The target was an arrestin-like N-terminal domain-containing protein from Planctomycetota.

Target sequence: MIRLIGLQPTYMPGDSLEFEYRVANVDRGSIVAVECSVCWITEGKGTEDLGVHFFQRLAGDSLAAIDWSIAQKISCPLPVSPLSYEGQLLKISWCVRARFFLNDGTELMAQQPFYLGTVTREI

Starting nanobody, numbered sequentially along the chain: QVQLVESGGGLVQAEGSLRLSCLVSGDIGGGYTLGWYRQAPGKQREFVARIFDDDDTYYADSVRGRFTISKDNSKKTLYLQMGSLQPEDTAVYYCRLLGFRDYWGQGTQVTVSS

Modelled complex:
Amino acid sequence: MIRLIGLQPTYMPGDSLEFEYRVANVDRGSIVAVECSVCWITEGKGTEDLGVHFFQRLAGDSLAAIDWSIAQKISCPLPVSPLSYEGQLLKISWCVRARFFLNDGTELMAQQPFYLGTVTREI
Amino acid sequence: QVQLVESGGGLVQAEGSLRLSCLVSGDIGGGYTLGWYRQAPGKQREFVARIFDDDDTYYADSVRGRFTISKDNSKKTLYLQMGSLQPEDTAVYYCRLLGFRDYWGQGTQVTVSS
């Protein structure tokens, strides 16, 4: 199972998003690739955009060098925009995602949403 | 909204060939992986092949050497070239996208007669 550790529920623009991930009950030799991402999506009438702010893929030699007995650390600076937003015509949502691809075709995934910005009253 | 639409299935004789296509519509951003799965009647869905964002590929043992996965980014299309087909390859074949959101296609039937 994949566990995401150290993520906060909220961040301010310009913060460093830091977290760890670890996997349990998986044979190390069965891992074919690992992908991590920090993404946002806009939802609204007629306009849906997706932004991948951070993306990392480990495969081949870089994957073989990983010691899975320890948590893998990710740190990325968060941008000033887009901010999380929940309005009548537009919603902007952020999340972290980690995915493991296994040699039998199994895809393990964990995700954790977070809020980017300050608490604001909707106008 | 992202949609996956498979095509190219049909009836083919044993030892024949068939090419499946999966059209990806919508905005999927970057950092996604595409694959094919299949499900024969009364069996669990099984992995067939995967092509990663960097074009690296991975195949199930049962199809390695006979099937080739590929993609054309300009056409937003995933392909599966199937050769040396056998009756055991009869199944509904599904396209899968793994990215910011994950999607399945509706499937296309492949039937291999002896």

Every structure and outcome here came from a computer prediction; none was measured.

## Arg96 to His

Let's begin in the binder's CDR3, where the Arg96 to His mutant fell far short of the starting design in predicted binding. Arginine had formed a salt bridge with target Glu107, despite lying near target Arg99. With histidine, the binder could not be placed reliably. Shorter and mostly uncharged, histidine probably could not replace that bridge. The starting design remained the current lead.

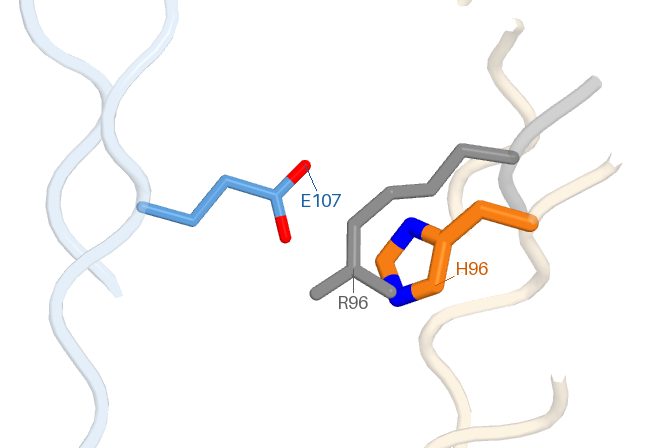
Binder Arg96 to His beside target Glu107, with the old side chain gray, the new one orange and the target blue. In every panel, a dashed line is a polar contact in that particular model; the text follows the consensus of the predictions, so the two can differ.

## Gly31 to Ser

With Gly31 to Ser in CDR1, predicted binding was enhanced. Glycine had only grazed target Phe55, whereas serine rested against it. That added contact may have outweighed two losses: binder Thr33's hydrogen bond to target Glu35, and binder Arg101's contact with target Ile41. This mutant became the current lead.

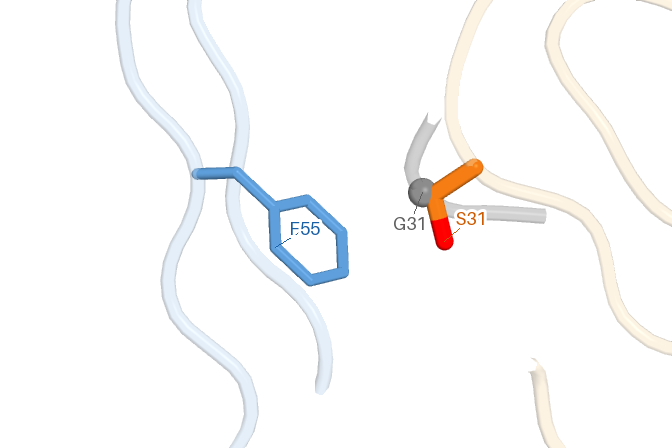
Binder Gly31 to Ser beside target Phe55.

## Leu98 to Arg

Carrying Leu98 to Arg in CDR3, the binder formed a far weaker modelled interaction than the current lead. Leucine had nestled against target Arg99, Phe101 and Glu107, while the mutant had no dependable predicted placement. Burying a positive charge beside the target's own arginine was probably costly.

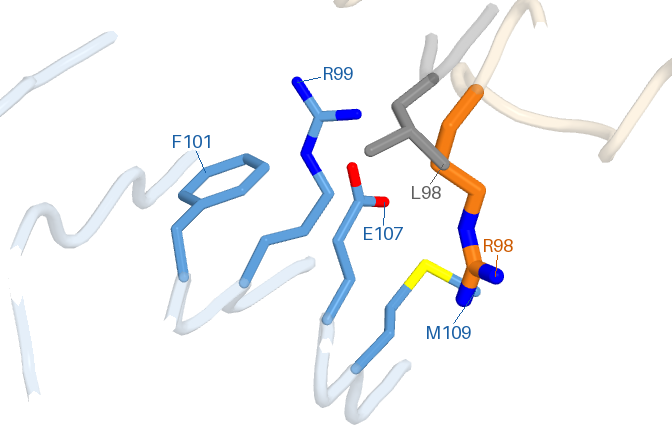
Binder Leu98 to Arg among target Arg99, Phe101, Glu107 and Met109.

## Phe52 to Tyr

Phe52 to Tyr, in CDR2, was predicted to make the binder a far looser partner. Both rings lay against target Ala33, Arg57 and Phe101, so the contacts did not explain the drop. Perhaps the added hydroxyl was hard to accommodate.

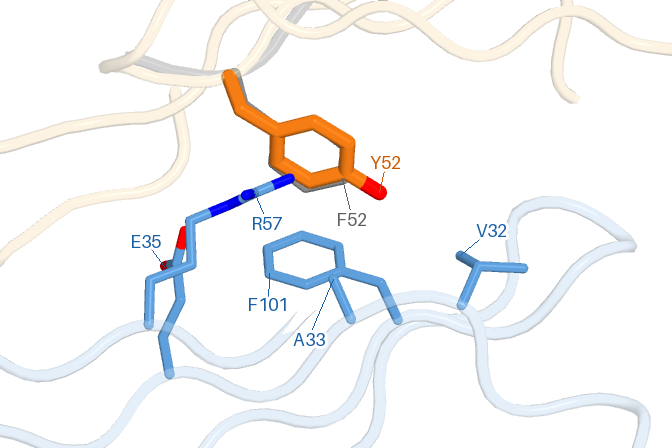
Binder Phe52 to Tyr among target Val32, Ala33, Glu35, Arg57 and Phe101.

## Tyr58 to Phe

The Tyr58 to Phe mutant roughly paralleled the current lead in computed binding. At this CDR2 position, either ring met target Val32 and Asn103, suggesting that the hydroxyl contributed little. Tyrosine stayed.

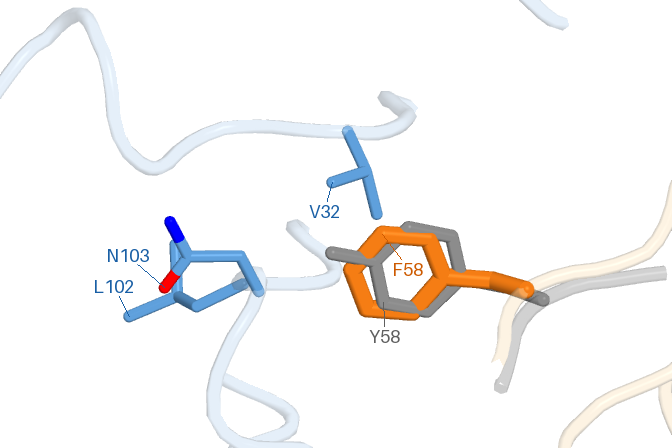
Binder Tyr58 to Phe near target Val32, Leu102 and Asn103.

## Gly29 to Trp

With Gly29 to Trp in CDR1, expected binding was reduced. Glycine had skimmed target Leu50, and tryptophan pressed against both it and target Asp49. So more contact did not help here, possibly because the bulky ring strained a loop that glycine had left flexible.

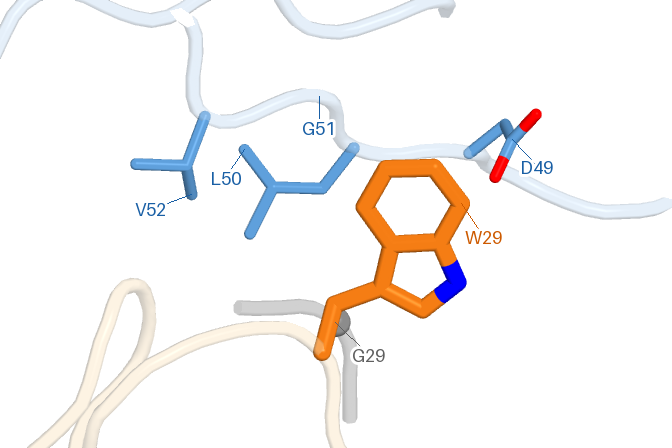
Binder Gly29 to Trp near target Asp49, Leu50, Gly51 and Val52.

## Thr33 to Glu

Carrying Thr33 to Glu in CDR1, the binder had a much weaker predicted hold than the current lead. Threonine had sat against target Phe101, and with glutamate the binding arrangement became uncertain. A longer, charged side chain probably suited that aromatic surface poorly.

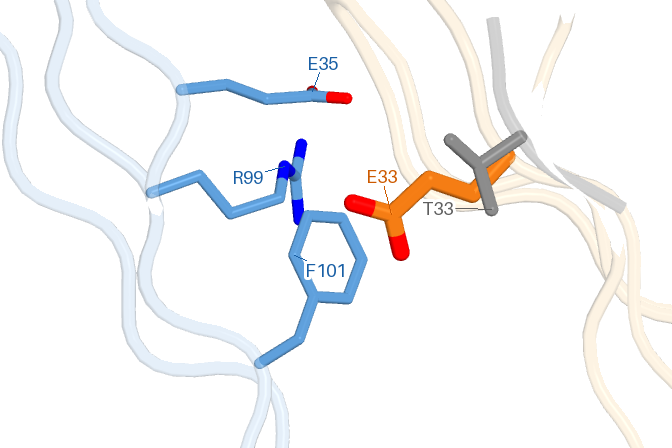
Binder Thr33 to Glu, overlaid on the earlier design's pose, near target Glu35, Arg99 and Phe101.

## Asp27 to Glu

Asp27 to Glu, also in CDR1, left the binder an essentially unchanged partner in the predictions. Both acids scarcely reached target Thr47, so the extra length apparently found nothing to grip. Aspartate was retained.

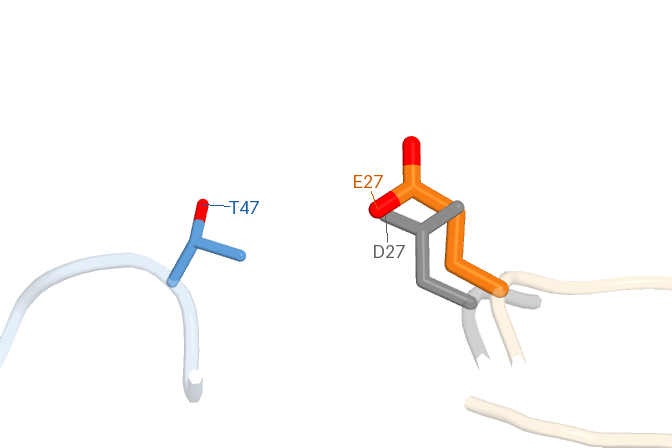
Binder Asp27 to Glu beside target Thr47.

## Asp56 to Gly

The Asp56 to Gly mutant ran about level with the current lead in modelled binding. This CDR2 mutation removed a salt bridge to target Arg57, and binder Phe52 also lost touch with that arginine. The bridge seemed dispensable, as ion pairs exposed to water often are. The mutation was not kept.

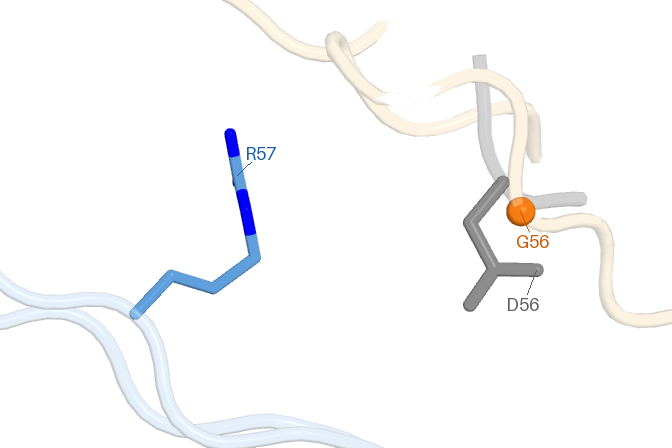
Binder Asp56 to Gly beside target Arg57.

## Ser31 to Tyr

With Ser31 to Tyr in CDR1, computed binding was strengthened. Serine had leaned on target Phe55 alone. Tyrosine spread across target Glu35, Ser37, Val52 and Phe55 and hydrogen-bonded to that serine, although binder Arg50 lost its hydrogen bond to the backbone of target Gly105. The broad ring probably helped by covering more nonpolar surface. This mutant became the current lead.

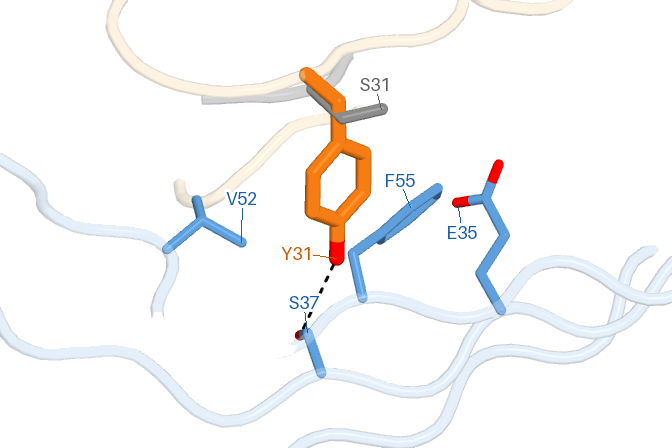
Binder Ser31 to Tyr among target Glu35, Ser37, Val52 and Phe55.

## Gly29 to Glu

Carrying Gly29 to Glu in CDR1, the binder about matched the current lead's predicted affinity. Glutamate contacted target Asp49 and Leu50 and hydrogen-bonded to the latter's backbone, while binder Arg96 settled against target Glu107. Repulsion from target Asp49 may have cancelled those gains. Glycine stayed.

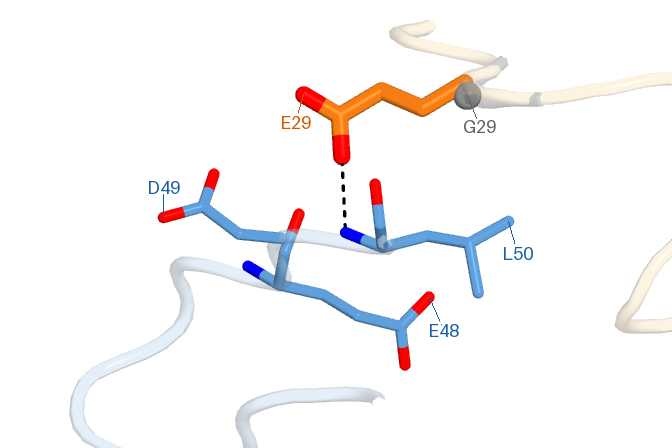
Binder Gly29 to Glu near target Glu48, Asp49 and Leu50.

## Asp54 to Glu

Once Asp54 to Glu was built into CDR2, the binder was predicted to be about as tight a partner as before. Aspartate had touched target Arg57 and formed a salt bridge with it, whereas glutamate made no lasting contact. Again, a single bridge to this arginine appeared expendable. The current lead kept its aspartate.

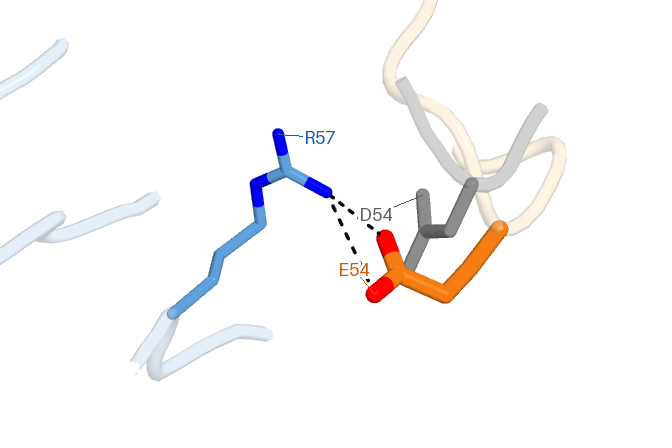
Binder Asp54 to Glu beside target Arg57.

## Asp102 to Trp

The Asp102 to Trp mutant greatly underperformed the current lead in predicted binding. This CDR3 aspartate had formed a salt bridge with target Arg99, while tryptophan merely brushed target Arg99 and Glu107. Binder Leu98 also parted from target Arg99, and binder Tyr31 from target Ser37. These losses seemingly outweighed a regained hydrogen bond from binder Arg50 to target Gly105 and new packing of binder Arg101 against target Glu48.

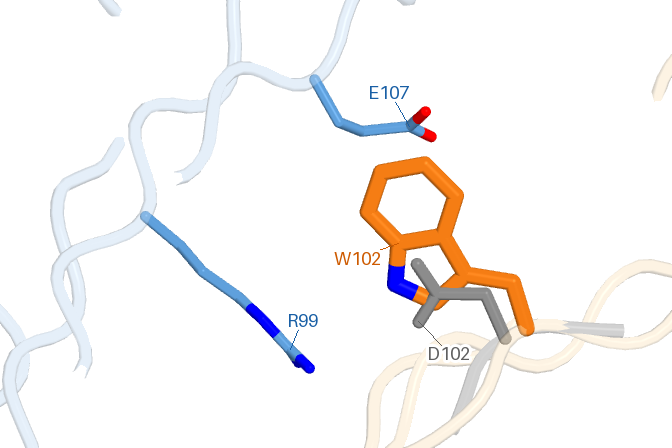
Binder Asp102 to Trp near target Arg99 and Glu107.

## Arg101 to His

With Arg101 to His in CDR3, modelled binding was improved. Arginine had made salt bridges to target Glu43 and Glu48, and histidine instead lay against the latter and hydrogen-bonded to it. Meanwhile, binder Tyr31 let go of target Ser37, and framework Tyr37 on the binder lost its hydrogen bond to target Glu107. The compact ring may have fitted better, though the contacts did not fully explain the gain. This mutant became the current lead.

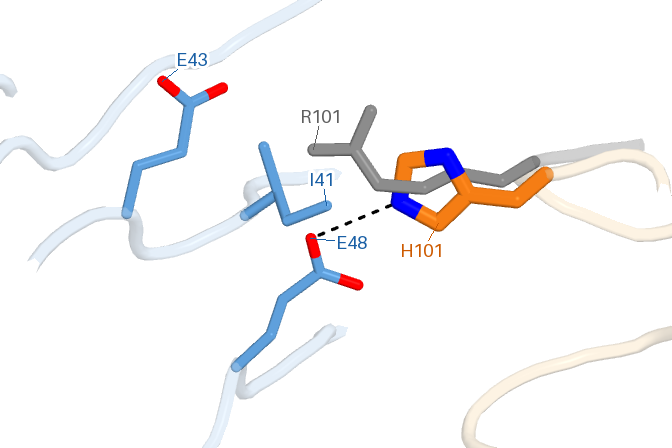
Binder Arg101 to His near target Ile41, Glu43 and Glu48.

## Tyr31 to Asp

Carrying Tyr31 to Asp in CDR1, the binder formed a weaker computed interaction than the current lead. Tyrosine had covered target Val52 and Phe55, but aspartate reached only the phenylalanine, as serine had. Taken together, the mutants here suggested that this nonpolar patch rewarded broad coverage.

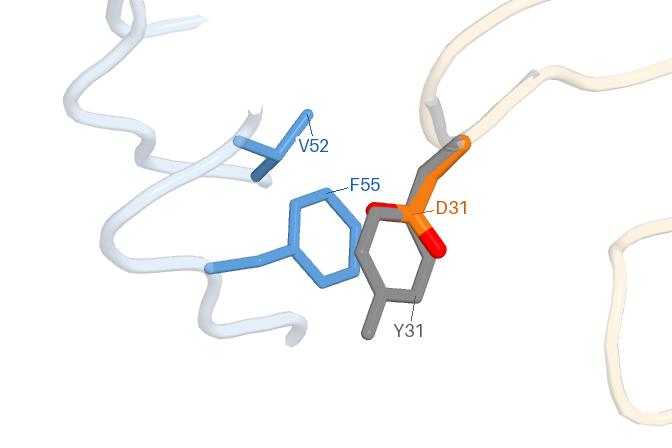
Binder Tyr31 to Asp near target Val52 and Phe55.

## Phe100 to Val

Phe100 to Val, in CDR3, gave the target a much looser predicted partner. Valine preserved the contacts with target Ile41, Leu50 and Arg97, including the backbone hydrogen bond to that arginine. It could not reach target Cys39 and Cys95, as the ring had, and probably left a hydrophobic pocket partly empty.

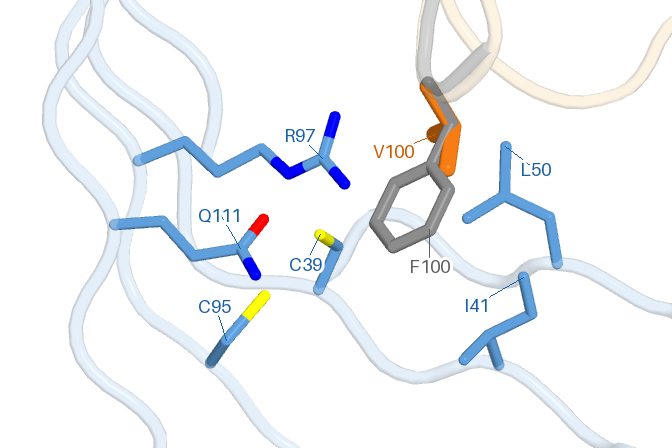
Binder Phe100 to Val among target Cys39, Ile41, Leu50, Cys95, Arg97 and Gln111.

## Arg50 to Lys

The Arg50 to Lys mutant was on a par with the current lead in expected binding. At this CDR2 position, lysine gave up arginine's contact with target Phe101 and its hydrogen bond to the backbone of target Gly105. It kept the salt bridge to target Glu107, suggesting that charge mattered most. Arginine stayed.

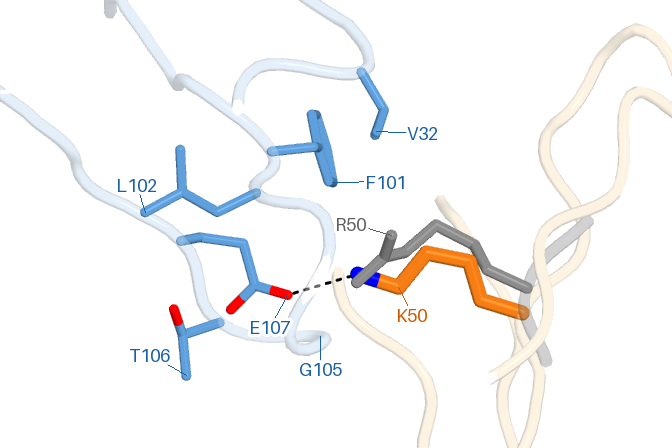
Binder Arg50 to Lys near target Phe101, Gly105 and Glu107.

## What the predictions favored

The best design overall carried Gly31 to Tyr, reached by way of serine, and Arg101 to His. Its predicted binding was far better than the starting nanobody's, and its interface was modelled with confidence.

Final sequence: QVQLVESGGGLVQAEGSLRLSCLVSGDIGGYYTLGWYRQAPGKQREFVARIFDDDDTYYADSVRGRFTISKDNSKKTLYLQMGSLQPEDTAVYYCRLLGFHDYWGQGTQVTVSS

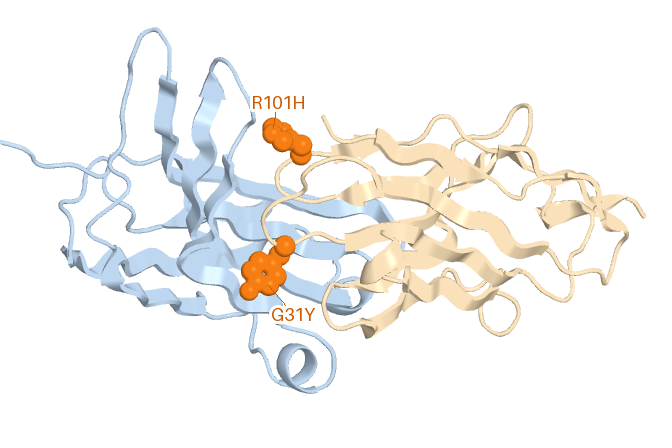
The final complex, with the target pale blue, the binder pale orange and the mutated side chains, Tyr31 and His101, as orange spheres.

So what did this target want? The predictions favored nonpolar packing across its strands. On the binder, that meant Phe100 reaching the target's Cys39 and Cys95, Tyr31 covering its Val52 and Phe55, Leu98 beside its Arg99, and Phe52 and a small, uncharged Thr33 against its Phe101. Either ring served at binder position 58.

They also favored positive charges at binder positions 96 and, apparently, 50, both facing target Glu107, along with histidine at 101 against target Glu48. Aspartate was much preferred to tryptophan at binder position 102, although its salt bridge was absent from the final model. The binder's framework Tyr37 and Phe47 met target Gly105 but were never varied, while the mutations at 27, 54 and 56 mattered little.

The changes to avoid in the binder, according to these predictions, were glutamate at 33, arginine at 98, aspartate at 31, histidine at 96, a hydroxyl on the ring at 52, a smaller side chain at 100, and tryptophan's bulk at 29 or 102.